# Tuning an antibody against a FeoA-like domain

The antibody Fv covered an exposed strand, its neighboring loops and a nonpolar patch beside a helix on its target, a ferrous iron transporter FeoA-like domain-containing protein from Bacillota. All complexes here were modeled, and all binding outcomes were predicted from them rather than measured.

Target sequence: MSLCDLKLGEKAIIKYIDGDDKLAKRLLALGCIEGTEIQFKGVAPLGDPIIVNLRGFDLAIRKKDAKNIFLSV

Starting antibody: VH: QVQLVQSGPEVKKPGASVKVSCKASGYTFTDYGISWVRQAPGQGLEWLGWIRPSDGETNYAQKFQGRVTMTTDTSTSTASMELRSLRSDDTAVYYCARLIQMFIIDEDGVPAGYFDPWGQGTLVTVSS VL: DIQMTQSPVSLSASVGDRVTITCRASQSIGFFLNWYQQKPGRAPKLLIYYASFLQTGGPSRFSGRGSETEFSLTISSLQPEDFATYYCQQGLGLFVTFGQGTKLEIK

Residues were numbered sequentially along each chain, without an antibody numbering scheme. The backbone of heavy-chain CDR-H3 hydrogen-bonded to the target strand at Asp58 and Ala60. CDR-H1 lay over target Gly56, while light-chain aromatic residues covered the surface around target Lys41 and Ile51. Each mutant was compared with the parent, meaning the best design up to that point.

## The flanks of the target strand

In this model, heavy-chain D31Y with Y32D appeared to leave the antibody far worse at binding. Both original residues had rested against target Gly56. Exchanging the acid and the ring may have spoiled that fit, but the mutant could not be placed reliably, so its contacts were unknown.

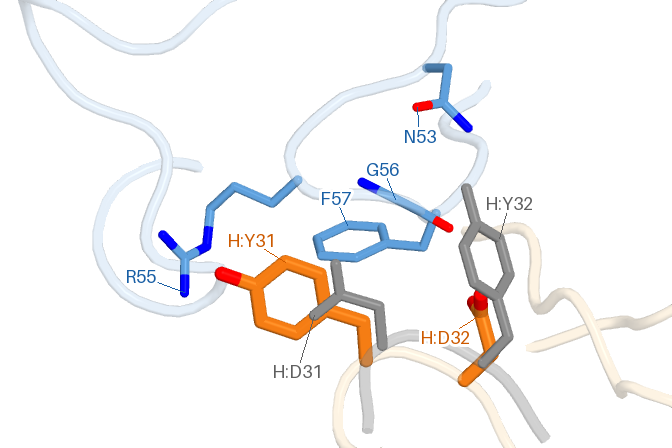
Heavy-chain D31Y and Y32D near target Asn53, Arg55, Gly56 and Phe57, with old side chains gray, new ones orange and target residues blue. Here and below, any dashes link polar atoms that lie close in one sampled model; the text follows the consensus of the predictions, so the two can differ.

The predicted effect of light-chain Y49K with A51F was unfavorable for binding. Framework Tyr49 had leaned on target Lys41, and light-chain Ala51 had grazed target Pro45. No dependable complex emerged, though repulsion between lysines or crowding by the new ring could have contributed.

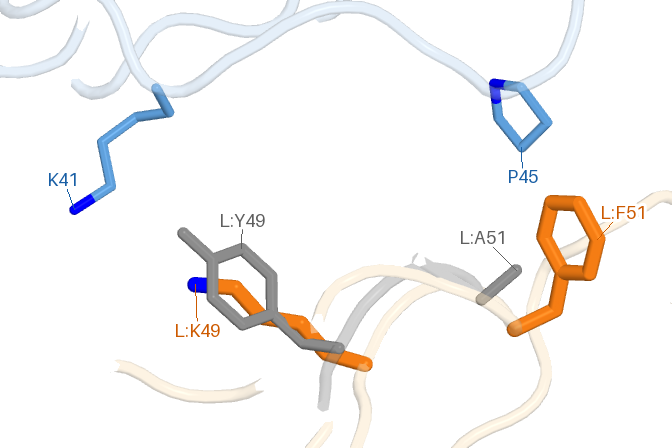
Light-chain Y49K and A51F near target Lys41 and Pro45.

Swapping in heavy-chain Q101Y and light-chain F53E was predicted to give a weaker binder. Heavy-chain Gln101 had paired its backbone with target Asp58, while light-chain Phe53 had covered target Lys41, Gly42, Val43 and Ile51. An acid might have suited that largely nonpolar patch poorly, but the mutant's placement was uncertain and neither mutation was tested alone.

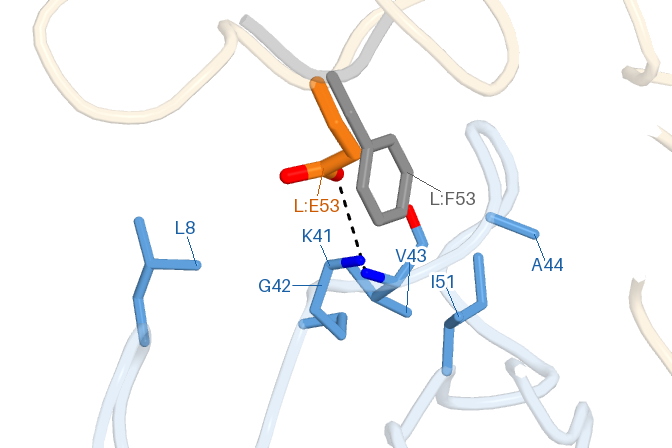
Light-chain F53E near target Lys41, Gly42, Val43, Ala44 and Ile51.

As modeled, heavy-chain Y114E left the antibody much worse at binding. The tyrosine had hydrogen-bonded to target Lys41 and Asp58. Glutamate offered less reach and a charge likely to repel that aspartate, although no trustworthy pose was available to check this. The starting design remained the parent.

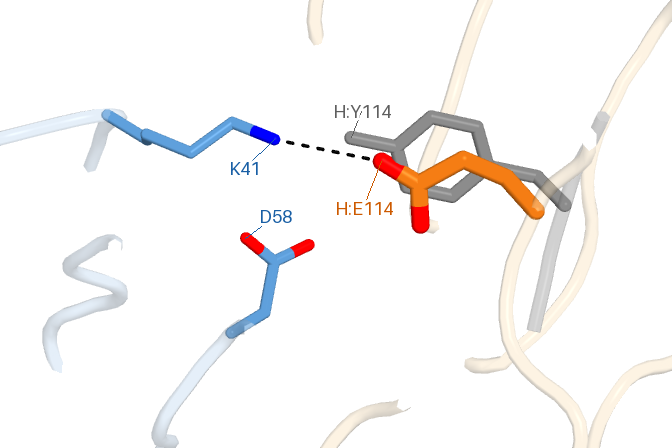
Heavy-chain Y114E near target Lys41 and Asp58.

## CDR-H3 along the strand and helix

For heavy-chain M102I with light-chain Q55N, the computed effect on binding was favorable. Like methionine, heavy-chain Ile102 touched target Ile51 and Asp58, but it traded Ala60 for Leu59. Light-chain position 55 had no lasting target contact before or after. The stiffer, branched isoleucine may have fitted the strand better, though its share of the gain was not isolated. Both mutations were carried forward.

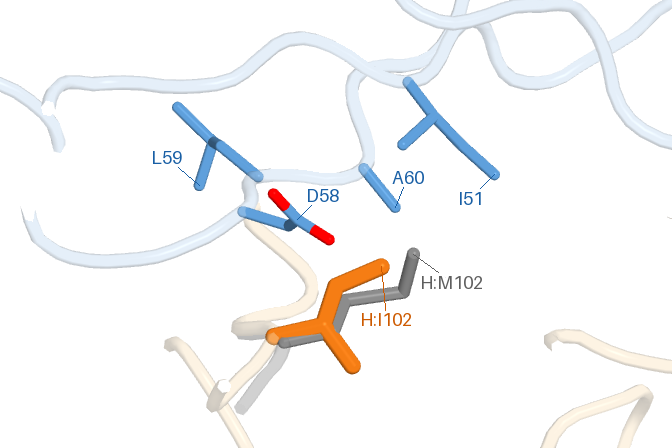
Heavy-chain M102I near target Ile51, Asp58, Leu59 and Ala60.

Introducing heavy-chain D108I and Y114V was expected to yield a far weaker binder. In the parent, heavy-chain Asp108 had formed a salt bridge with target Arg26, and Tyr114 a hydrogen bond with target Lys41. Neither nonpolar replacement could supply such bonds, and the mutant found no convincing position on the target.

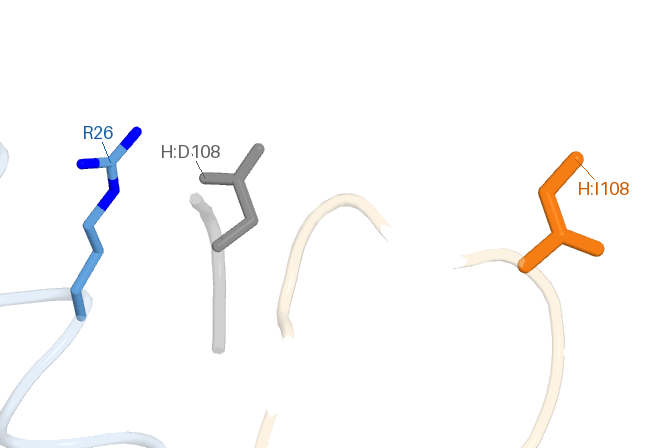
Heavy-chain D108I near target Arg26, with the mutant laid onto the parent's pose.

In the model, heavy-chain I105Y with D106N appeared to worsen binding. Tyr105 kept the backbone bond to target Ala60 and reached target Leu23 and Asp65, but lost Leu27 and Leu59, suggesting that the ring sat poorly among the leucines. Heavy-chain Asn106 removed a negative charge near target Asp65, yet only brushed target Arg26 and Arg62, which the aspartate had engaged more closely.

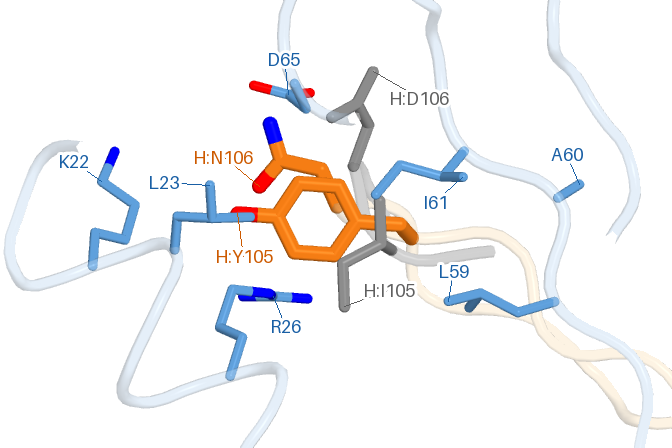
Heavy-chain I105Y and D106N near target Leu23, Arg26, Leu59, Ile61 and Asp65.

## Where both chains met target Ile51 and Ala60

Light-chain Y50N had an unfavorable predicted effect on binding. The tyrosine had lain against target Ile51 and hydrogen-bonded to Asp58, whereas the smaller asparagine scarcely reached either. Heavy-chain Tyr114 shifted its hydrogen bond from target Lys41 to Asp58, which apparently did not make up for the missing ring.

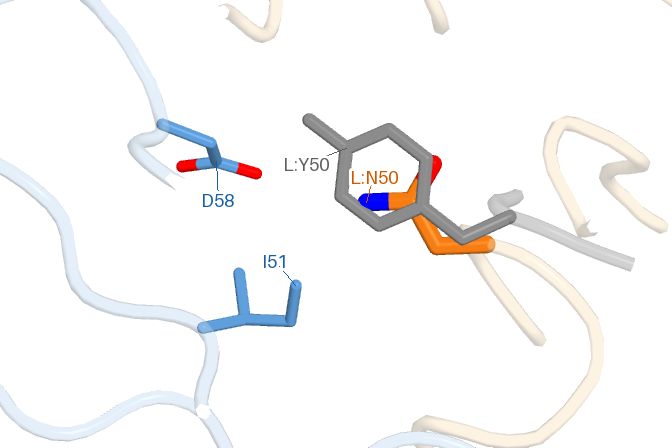
Light-chain Y50N near target Ile51 and Asp58.

Swapping in heavy-chain I104P was predicted to make a stronger binder. Both residues only skimmed the target, so direct contact explained little. Proline restricts the backbone and may have favored a suitable loop shape. Elsewhere, heavy-chain Tyr32 and Tyr114 gained hydrogen bonds to target Asn53 and Asp58, respectively, though some other contacts were lost. This mutant became the parent.

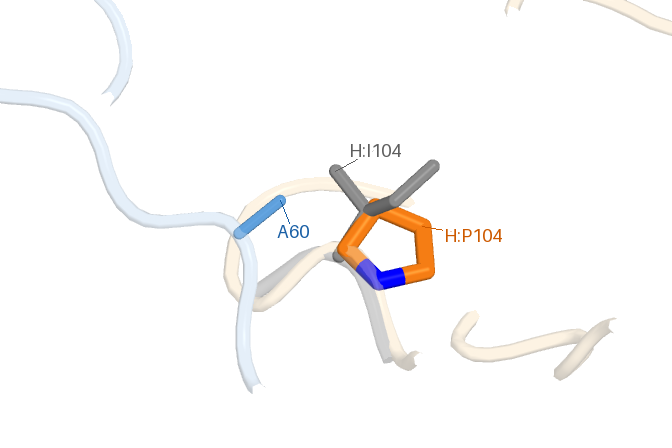
Heavy-chain I104P near target Ala60.

Heavy-chain P104Y with light-chain Y49P appeared to leave the modeled antibody worse at binding. Heavy-chain Tyr104 settled against target Ala60, but light-chain Pro49 lost the tyrosine's contacts with target Lys41 and Ile51. Loosening CDR-H3, removing the framework ring, or both could have been responsible.

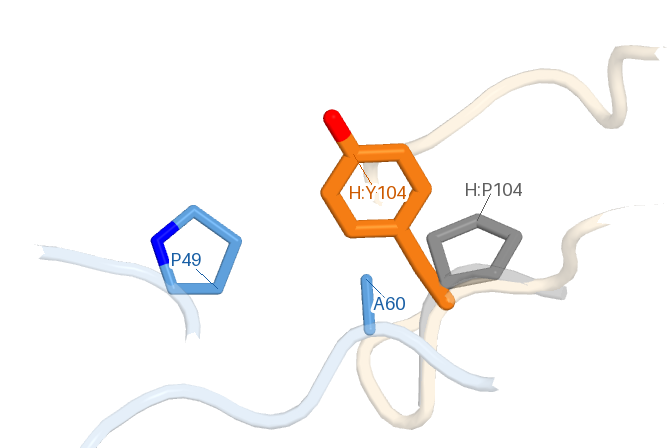
Heavy-chain P104Y near target Pro49 and Ala60.

The computed effect of heavy-chain I102L with G109V was strongly unfavorable for binding. Leu102 retained target Ile51 and Asp58 and added Leu59 and Ala60, while heavy-chain Val109 lost glycine's faint contact with target Arg26. These local changes did not explain so large a decline. The loop may have shifted, since light-chain Tyr49 and Tyr50 also lost contacts, as did heavy-chain Tyr32.

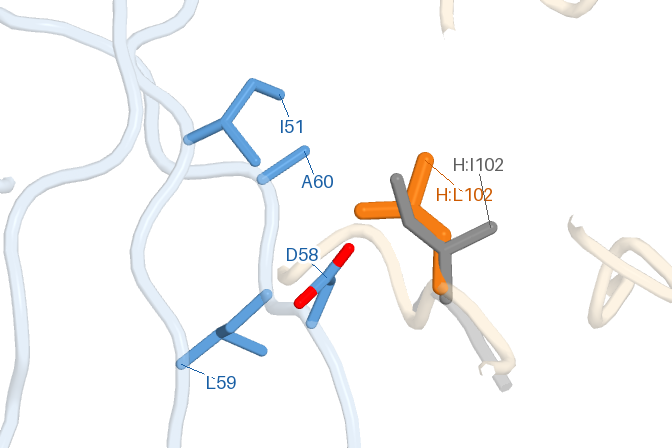
Heavy-chain I102L near target Ile51, Asp58, Leu59 and Ala60.

Introducing heavy-chain Y114F and light-chain Y50T was predicted to produce a much weaker binder. Phenylalanine lacked the hydroxyl that had bonded to target Lys41 and Asp58, and threonine lacked the ring that had covered target Ile51 and Ala60. The complex could not be modeled reliably, and the two losses could not be separated.

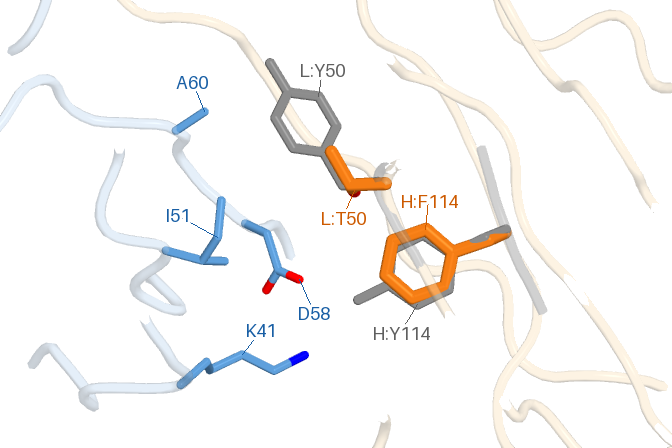
Light-chain Y50T and heavy-chain Y114F near target Lys41, Ile51, Asp58 and Ala60.

## The Arg26 helix and the CDR-L2 patch

In this model, heavy-chain G109D left the antibody about as good at binding as before. Aspartate could in principle have paired with target Arg26, but like glycine it made only glancing contact. New backbone hydrogen bonds from heavy-chain Pro104 and Ile105 to that arginine brought no evident benefit, and the mutation was not kept.

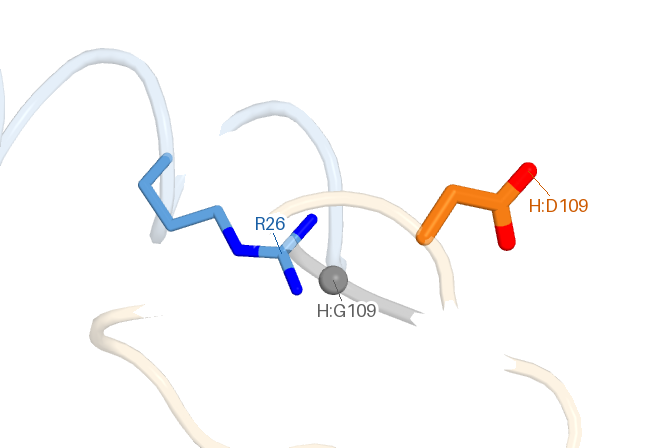
Heavy-chain G109D near target Arg26.

For light-chain Y50G, the predicted effect on binding was strongly unfavorable. Removing the side chain erased its contacts with target Ile51 and Ala60. Together with the asparagine result, this suggested that the site needed a large side chain to cover the target's nonpolar surface, although glycine's flexibility could also have mattered.

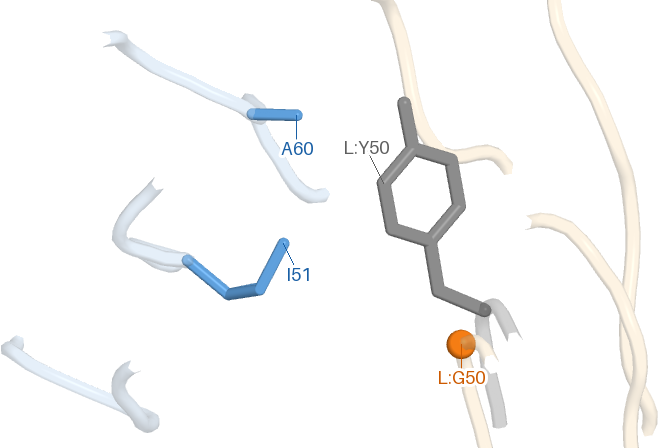
Light-chain Y50G near target Ile51 and Ala60.

Swapping in heavy-chain I102M and light-chain F53W was expected to leave a far weaker binder. The restored methionine touched target Ala60 but lost Ile51, and the tryptophan gained target Lys41 while giving up Ala44 and Pro49. The reversion fitted a preference for isoleucine, but the bulkier ring might also have disturbed the interface.

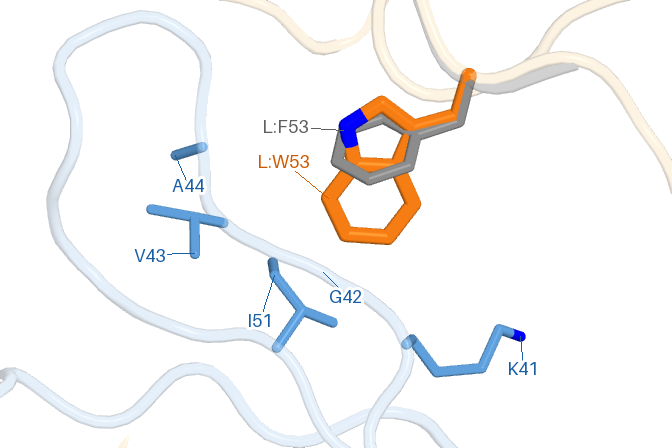
Light-chain F53W near target Lys41, Gly42, Val43, Ala44 and Ile51, with the parent laid onto the mutant's pose.

## The target's leucine patch and the interface rim

As modeled, heavy-chain F103L appeared to make binding worse. Leucine preserved the backbone bonds to target Asp58 and Ala60 and the contact with Phe57, but no longer reached target Leu30. The larger ring probably spanned the space between strand and helix better.

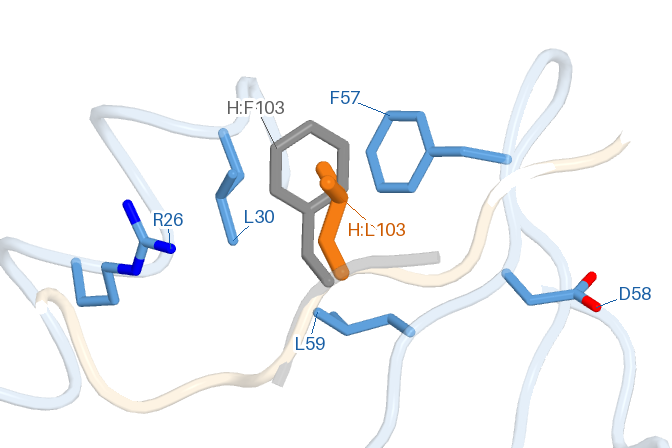
Heavy-chain F103L near target Arg26, Leu30, Phe57, Asp58 and Leu59.

The computed effect of heavy-chain I105L with light-chain F53V was favorable for binding. Heavy-chain Leu105 kept target Leu27, Leu59, Ile61 and the backbone bond to Ala60. It also reached target Leu23 and exchanged packing against Arg26 for a backbone hydrogen bond. Light-chain Val53 lost target Pro49 but still covered Gly42, Val43, Ala44 and Ile51. Either aliphatic side chain might have improved the fit, and both were carried forward.

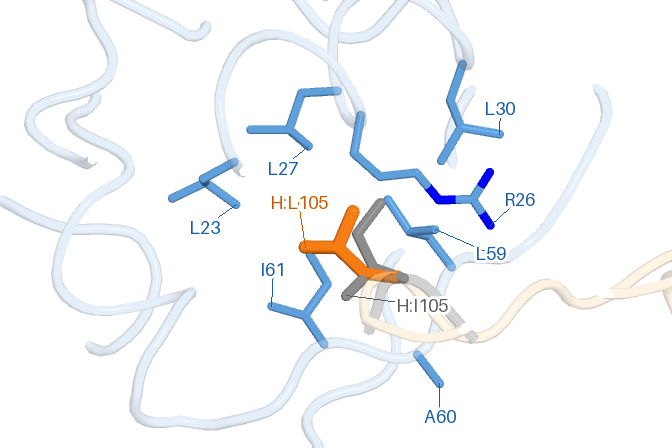
Heavy-chain I105L near target Leu23, Arg26, Leu27, Leu59, Ala60 and Ile61.

Introducing heavy-chain T28I and E107D was predicted to leave a roughly equally good binder. Before and after, position 28 only grazed target Arg55 and position 107 only grazed target Arg26. Such marginal contacts probably left little to gain or lose, and the parent was retained.

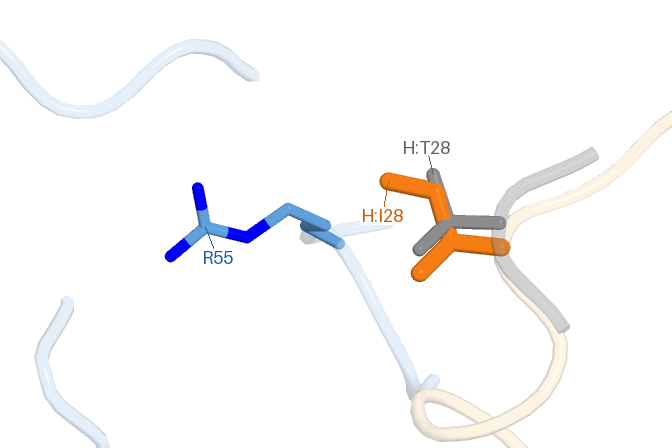
Heavy-chain T28I near target Arg55.

## The whole interface

The best design carried heavy-chain M102I, I104P and I105L with light-chain F53V and Q55N. It was predicted to bind far better than the starting antibody, with moderate confidence in the modeled interface.

Final antibody: VH: QVQLVQSGPEVKKPGASVKVSCKASGYTFTDYGISWVRQAPGQGLEWLGWIRPSDGETNYAQKFQGRVTMTTDTSTSTASMELRSLRSDDTAVYYCARLIQIFPLDEDGVPAGYFDPWGQGTLVTVSS VL: DIQMTQSPVSLSASVGDRVTITCRASQSIGFFLNWYQQKPGRAPKLLIYYASVLNTGGPSRFSGRGSETEFSLTISSLQPEDFATYYCQQGLGLFVTFGQGTKLEIK

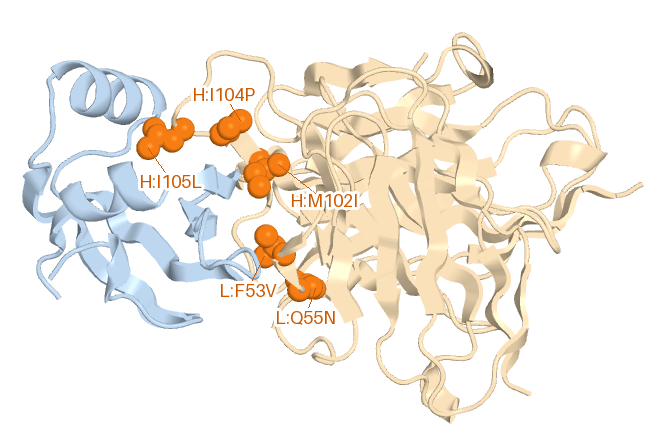
The final complex, with the target pale blue, the antibody pale orange and side chains that differ from the start as orange spheres.

The predictions favored a CDR-H3 whose backbone paired with target Asp58 and Ala60, with closely fitted nonpolar side chains along it. On the heavy chain, that meant isoleucine at 102 against target Ile51, phenylalanine at 103 spanning target Leu30 and Phe57, proline at 104, and leucine at 105 among the target's leucines. Single mutations supported the choices at 103 and 104, whereas those at 102 and 105 rested on paired changes.

Beside the strand, the predictions favored tyrosine at heavy-chain 114, bonding to target Lys41 and Asp58, and at light-chain 50, covering target Ile51 and Ala60. Paired mutations more tentatively supported keeping heavy-chain Asp31 and Tyr32 and light-chain Tyr49, with a compact nonpolar residue at light-chain 53. The changes to avoid were shrinking light-chain Tyr50 or heavy-chain Phe103 and putting an acid at heavy-chain 114, and, less certainly, removing that tyrosine's hydroxyl, placing tyrosine at heavy-chain 105, or adding an acid or extra bulk at light-chain 53.